# Side-chain edits in a minibinder against a Rubritalea PsbP domain protein

The starting design is a 67-residue minibinder that lays its third strand alongside a strand of its target, the PsbP C-terminal domain-containing protein from Rubritalea.

Target sequence, possibly one domain of the full protein: MHNAIATTVMNLRKLALGLVPMIALTSCDENTNPVEVSETRKLTSYDDESNLAVAMPKNWRRVPSTRFRDYNCKFNEIGEVYISIGSGDIKSNAERWLKQFGDTREVVVSELEKLDVMGSKAVILEAEGTFAGMRGVTIEDAGLLGLLVETRGNLITVKMIGKKEEVQAQRENFIAFSKSIQWK

Starting design: SSMKVRVDGVEVPIGDPYLNVKDEYLTFRFLIAQKDIKNAQRITLTYIYKDKKGELYEVTLLIFEKQ

Computed backbone of the complex, before any changes:
Amino acid sequence: MHNAIATTVMNLRKLALGLVPMIALTSCDENTNPVEVSETRKLTSYDDESNLAVAMPKNWRRVPSTRFRDYNCKFNEIGEVYISIGSGDIKSNAERWLKQFGDTREVVVSELEKLDVMGSKAVILEAEGTFAGMRGVTIEDAGLLGLLVETRGNLITVKMIGKKEEVQAQRENFIAFSKSIQWK
Amino acid sequence: SSMKVRVDGVEVPIGDPYLNVKDEYLTFRFLIAQKDIKNAQRITLTYIYKDKKGELYEVTLLIFEKQ
Repeated sequence: MHNAIATTVMNLRKLALGLVPMIALTSCDENTNPVEVSETRKLTSYDDESNLAVAMPKNWRRVPSTRFRDYNCKFNEIGEVYISIGSGDIKSNAERWLKQFGDTREVVVSELEKLDVMGSKAVILEAEGTFAGMRGVTIEDAGLLGLLVETRGNLITVKMIGKKEEVQAQRENFIAFSKSIQWK
Repeated sequence: SSMKVRVDGVEVPIGDPYLNVKDEYLTFRFLIAQKDIKNAQRITLTYIYKDKKGELYEVTLLIFEKQ
């Protein structure tokens, strides 16, 4: 799995050099002695990394995209919401998402709530439980708010995961965010 | 600015944090106890940045990785 950490210019040599001035000269109690870390580097724009235009809600924050997250945000410390451009069918993806919450129900797509997104009929999926994500991430009392839409031969998804009550509080923002999605 | 520093994925205390973004350049500075970096394999810095348009970004930088 490729890392999801946004990387500005960084290398091992700079850390070692940036720590140097005060420690090399004094070297007292190595357990608690402060080390200064200082660096200047050029930032990379997030806008160049996405094929999507969206209106991000106030107080959400954009985080780096990943191989599997084409537009990636957090709405609080642990709450995530992201857009993915993928393939496959709505039913299979929705059922896979439910399983992350220990929910083995069969999804009947025609019974899901509908919403107009990107010129197509999207469906909304909700779940709650203990979230078991990739890399061993676990969230107790978690909620899912998910949207799936087939358009232009792609499966576009919006997936929000966090503490149940916090996800529920974000529903209006999730809807507005989803409705704002456009191809650049 | 709310800087957070993690050593091998675990947040550690820092002193005297400074962060400035100007003309597409980031300058940061902080103090960290020698014991917290002694055997570090990977150190990251996370901060919140507001761009010219007022949009918030969470940025995570790799500042050290042992070869």

Binder residues 24 to 35 run antiparallel to target residues 31 to 43, joined by a ladder of backbone hydrogen bonds. At a second patch, the binder's fifth strand pairs with the backbone of target Arg62, while binder Ile48, Leu56 and Glu58 gather around target Arg61. Every structure and binding outcome here is computed rather than measured.

Each candidate is compared with the working design, meaning the best one so far.

## Candidate 1: Arg29→Ile

Should Arg29→Ile be made, recognition of the target is predicted to stay about the same. Arginine at this third-strand position rests against target Glu36 and Ser38, and isoleucine touches both too. The positive charge appears dispensable despite the nearby glutamate. The working design keeps arginine.

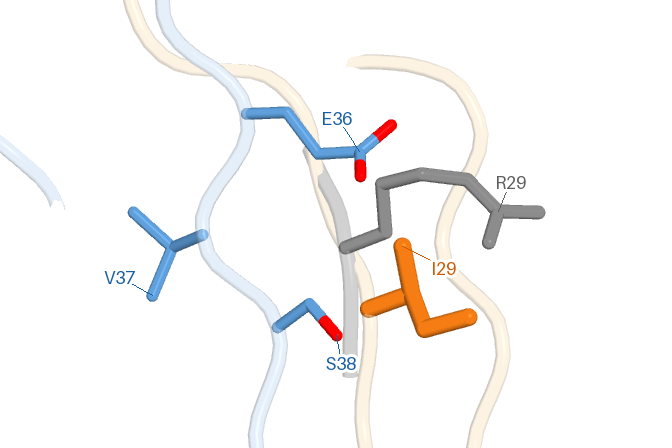
Arg29→Ile, with the old side chain in gray, the new one in orange, and target Glu36, Val37 and Ser38 in blue. Dashes in these pictures mark polar contacts in a single prediction; only those that persist from model to model count as bonds in the text.

## Candidate 2: Leu31→Ile

The predicted affinity with Leu31→Ile roughly equals that of the working design. Further along the same strand, leucine covers target Pro34 and Glu36, whereas isoleucine reaches only Pro34. Binder Arg29 gains a salt bridge to target Glu36, which may offset the loss. The edit is not kept.

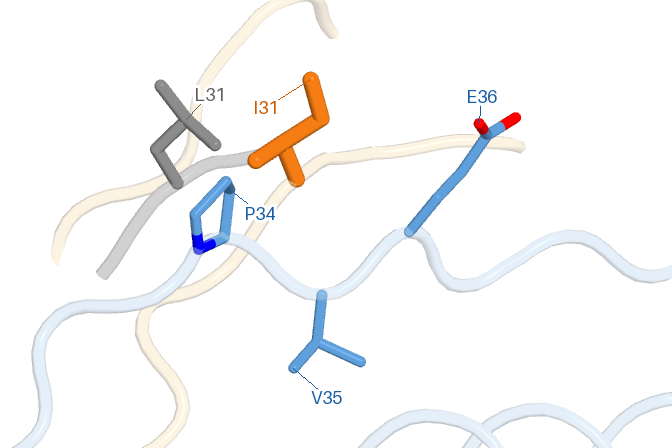
Leu31→Ile beside target Pro34, Val35 and Glu36.

## Candidate 3: Glu58→Asp

For Glu58→Asp, modelled affinity shows no real departure from the working design. This fifth-strand glutamate forms salt bridges with target Arg61 and Lys74. The shorter aspartate keeps the Arg61 bridge and the backbone bond to target Arg62 but loses Lys74, at no evident cost in this design. Glutamate stays.

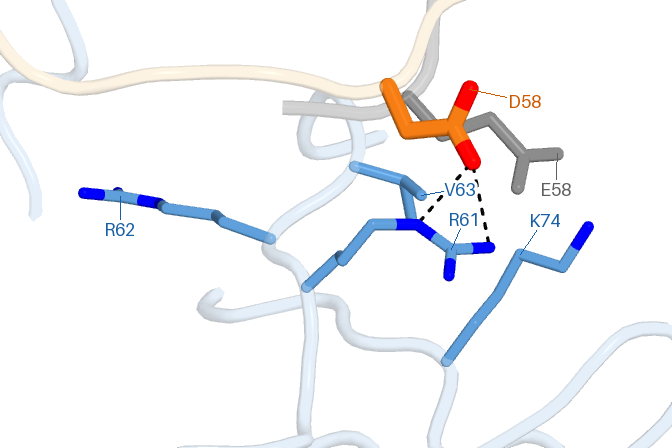
Glu58→Asp with target Arg61, Arg62, Val63 and Lys74.

## Candidate 4: Arg42→Thr

The edit is Arg42→Thr, and the computed call is essentially unchanged binding. Neither side chain makes lasting contact with the target from this fourth-strand position, which probably explains the indifference. The edit is dropped.

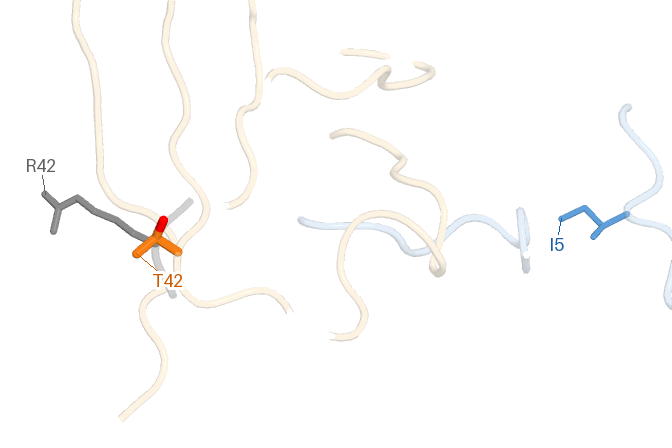
Arg42→Thr, shown with target Ile5.

## Candidate 5: Lys66→Leu

Given Lys66→Leu, binding is expected to be much as before. The position lies in the binder's C-terminal loop, where neither residue settles against the target. Some contacts elsewhere lapse, including binder Tyr57 against target Tyr46, without apparent penalty. Lysine stays.

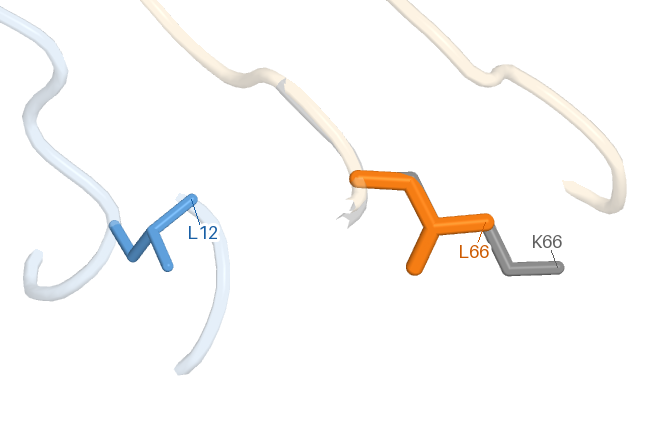
Lys66→Leu, shown with target Leu12.

## Candidate 6: Lys66→Phe

With Lys66→Phe, predicted recognition continues more or less unaltered. The aromatic ring finds no stable partner either, so extra hydrophobic surface here seems to have nothing to bury against. The starting sequence remains the working design.

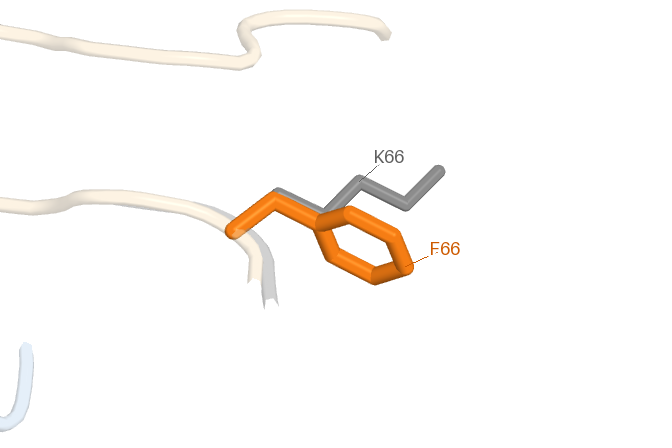
Lys66→Phe, with the old binder overlaid on the new pose and no target residue near enough to draw.

## Candidate 7: Leu26→Ala

The predicted affinity conferred by Leu26→Ala far exceeds that of the working design. Both residues bond to the backbone of target Arg41 from the third strand, and both touch target Leu43. Binder Val21 stops touching Leu43.

These contacts alone do not explain so large a gain. One possibility is that leucine crowds this end of the paired strands, while a methyl group lets them settle together. Ala26 is carried forward into the new working design.

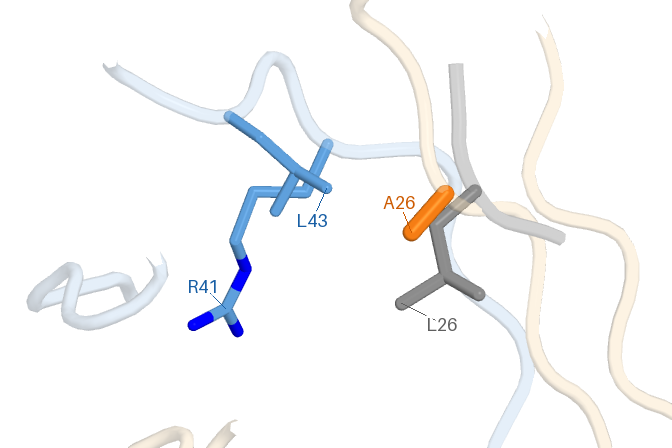
Leu26→Ala beside target Arg41 and Leu43.

## Candidate 8: Ile32→Val

For Ile32→Val, modelled affinity declines from the working design. Isoleucine, near the end of the third strand, meets target Val35 through both a backbone hydrogen bond and side-chain packing. Valine, one carbon smaller, keeps only the hydrogen bond, suggesting that the hydrophobic reach matters. Isoleucine stays.

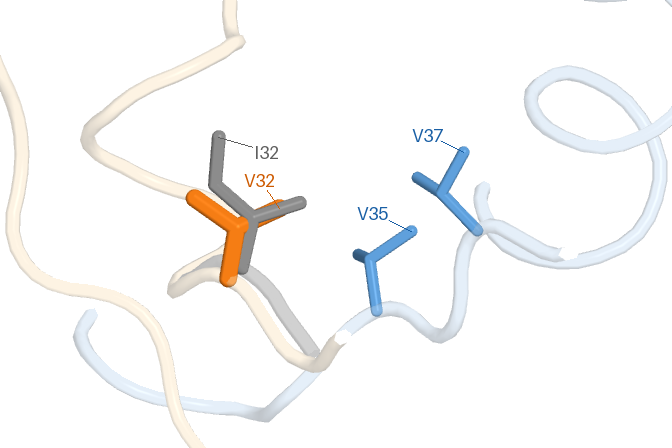
Ile32→Val near target Val35 and Val37, with the old binder overlaid on the new pose.

## Candidate 9: Leu56→Asp

On Leu56→Asp, the computed call is weaker binding. Leucine in the fifth strand lies against target Asn59 and Arg61 and bonds to the backbone of Arg62. Aspartate gives all of that up and only grazes Arg62.

An acid near arginines looks attractive, but arginine also has a hydrocarbon stem, which leucine probably suits better. New salt bridges from binder Arg6 to target Glu77 and from binder Glu55 to target Arg62 do not make up the difference. The edit is dropped.

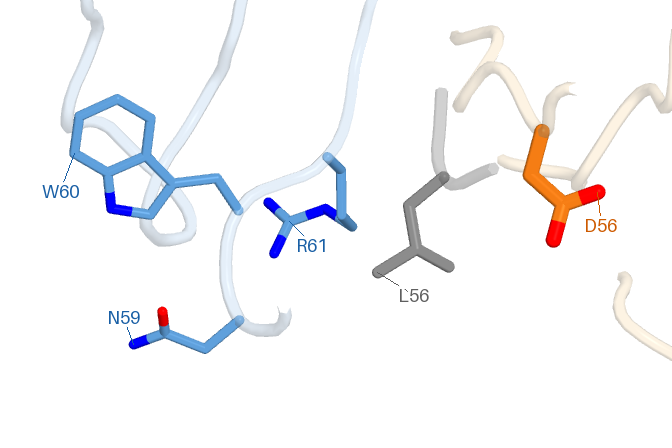
Leu56→Asp beside target Asn59, Trp60 and Arg61.

## Candidate 10: Tyr47→Glu

Given Tyr47→Glu, binding is expected to be greatly diminished. This fourth-strand tyrosine only brushes target Leu43, and glutamate has no persistent target contact. Yet the pose moves: binder Leu31, Ile37 and Ile48 come away from target Pro34, Val35 and Arg61 respectively, while binder Ile63 and Phe64 pick up the target's N-terminal region.

The ring may support the binder's own sheet, a job that a charged residue with a lower strand preference would do poorly. Tyrosine stays.

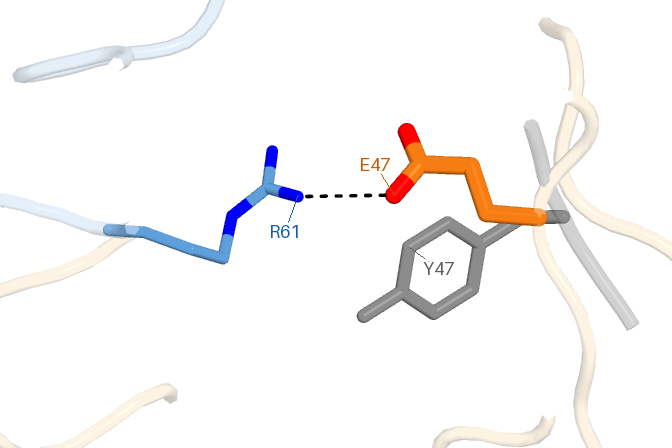
Tyr47→Glu with target Arg61, the old binder overlaid on the new pose.

## Candidate 11: Glu58→Asp on the Ala26 background

Should Glu58→Asp be made with Ala26 present, predicted recognition deteriorates sharply. In this background, glutamate also hydrogen-bonds to target Tyr46 and touches target Val63. Aspartate preserves those contacts and the ones to target Arg61 and Arg62, but again loses the salt bridge to Lys74.

The same edit is neutral in candidate 3, so that bridge is not always decisive. Perhaps its reach counts only once the rest of the interface is well seated. Glutamate stays.

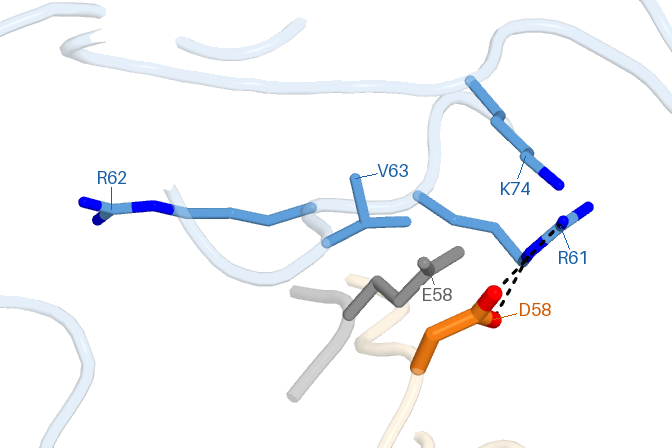
Glu58→Asp in the Ala26 design, with target Arg61, Arg62, Val63 and Lys74.

## Candidate 12: Leu62→Thr

The predicted affinity with Leu62→Thr trails that of the working design. The backbone-mediated hydrogen bond from this fifth-strand position to target Arg41 survives, but the binder repositions and its Phe64 meets target Leu12. The contacts give no clear cause, though leucine may help the binder hold its shape. The edit is not kept.

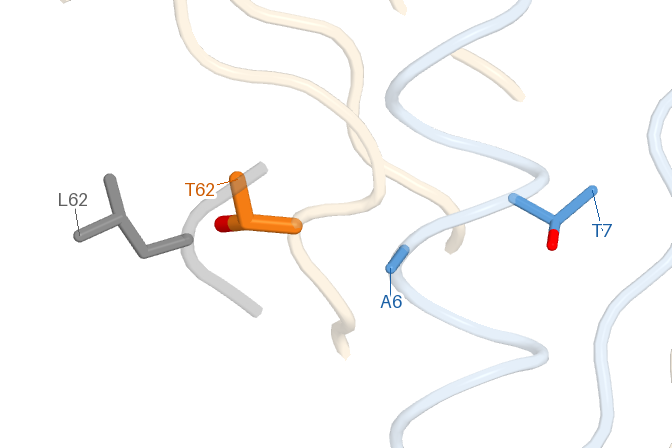
Leu62→Thr, shown with target Ala6 and Thr7.

## Candidate 13: Glu58→Trp

For Glu58→Trp, modelled affinity falls steeply. Tryptophan keeps the backbone bond to target Arg62 and lies against Arg61, Lys74 and Asn76, but the salt bridges and the hydrogen bond to target Tyr46 disappear. The pose changes, and new charge pairs elsewhere do not compensate. Together with the aspartate result, this suggests that the Ala26 design needs both charge and length here. Glutamate stays.

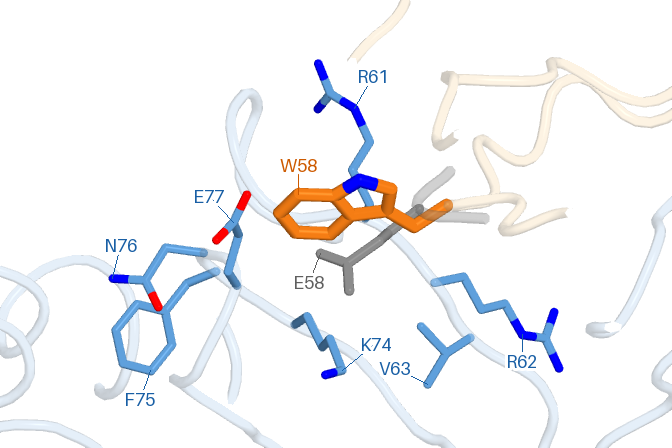
Glu58→Trp among target residues including Arg61, Arg62, Lys74 and Asn76.

## Candidate 14: Ile48→Glu

The edit is Ile48→Glu, and the computed call is much weaker binding. Isoleucine leans on target Arg61 from the fourth strand. Glutamate keeps that contact and adds a salt bridge, but binder Glu58 loses its own bridge to Arg61, along with its contacts to target Tyr46 and Val63. The acids plausibly compete for the same arginine, upsetting a better arrangement. Isoleucine stays.

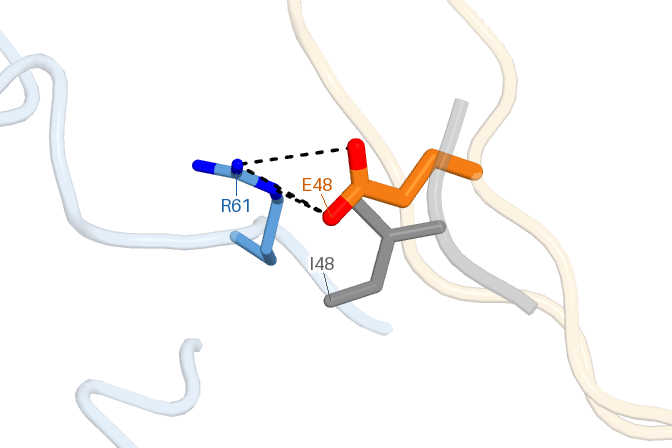
Ile48→Glu beside target Arg61.

## Candidate 15: Tyr57→Ile

Given Tyr57→Ile, binding is expected to improve. Tyrosine in the fifth strand touches target Tyr46 and Arg62, while isoleucine touches only Tyr46, so the contacts do not account for the gain. A compact, beta-branched residue may steady the strand between binder Leu56 and Glu58, which both bond to the target backbone. Ile57 is carried forward.

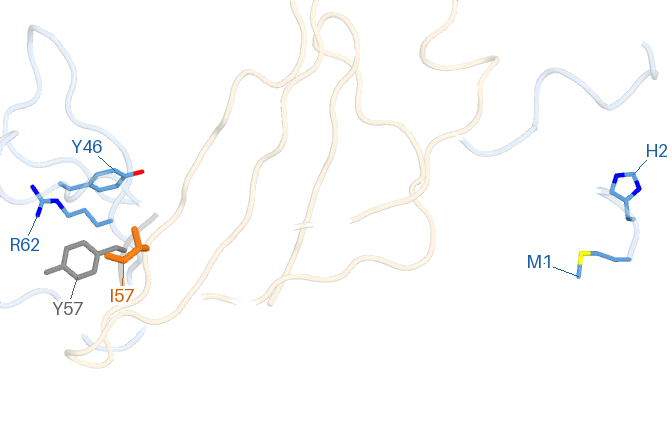
Tyr57→Ile with target Met1, His2, Tyr46 and Arg62.

## Leu26→Ala + Tyr57→Ile

The best design of the series carries Leu26→Ala + Tyr57→Ile. It is predicted to bind far better than the start, and its interface is modelled with confidence.

Final design: SSMKVRVDGVEVPIGDPYLNVKDEYATFRFLIAQKDIKNAQRITLTYIYKDKKGELIEVTLLIFEKQ

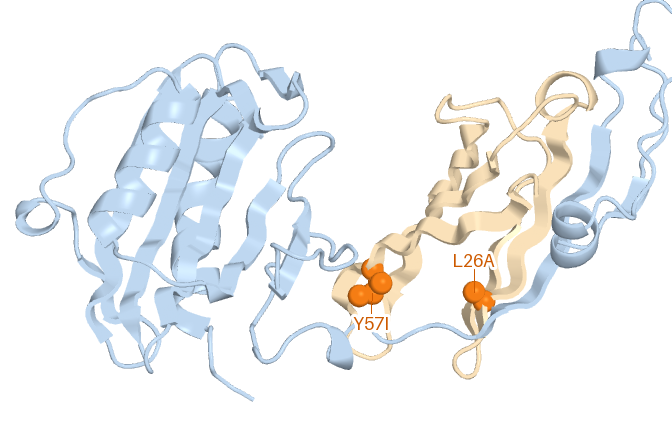
The whole final complex, with the target in pale blue, the binder in pale orange, and binder Ala26 and Ile57 as orange spheres.

## What this target wants from a binder

The predictions favor a strand that pairs along target residues 31 to 43, with side chains sized to each position. Alanine does much better than leucine at binder position 26, beside target Leu43, whereas position 32 prefers isoleucine to valine for reaching target Val35. Binder Phe28 and Phe30 fill the middle of the pairing, though neither is varied here.

Around target Arg61, they favor hydrophobic residues at binder positions 48 and 56, isoleucine over tyrosine at 57, and glutamate at 58 to span target Arg61 and Lys74. Binder Tyr47 and Leu62 are worth keeping despite little direct packing on the target. The edits tried at binder positions 29, 31, 42 and 66 make little predicted difference on the starting background.

The predictions argue against acids at binder positions 47, 48 and 56, threonine at 62, and, once Ala26 is present, aspartate or tryptophan at 58. At this target's basic patch, they favor a well-placed glutamate with hydrophobic neighbors over additional negative charge.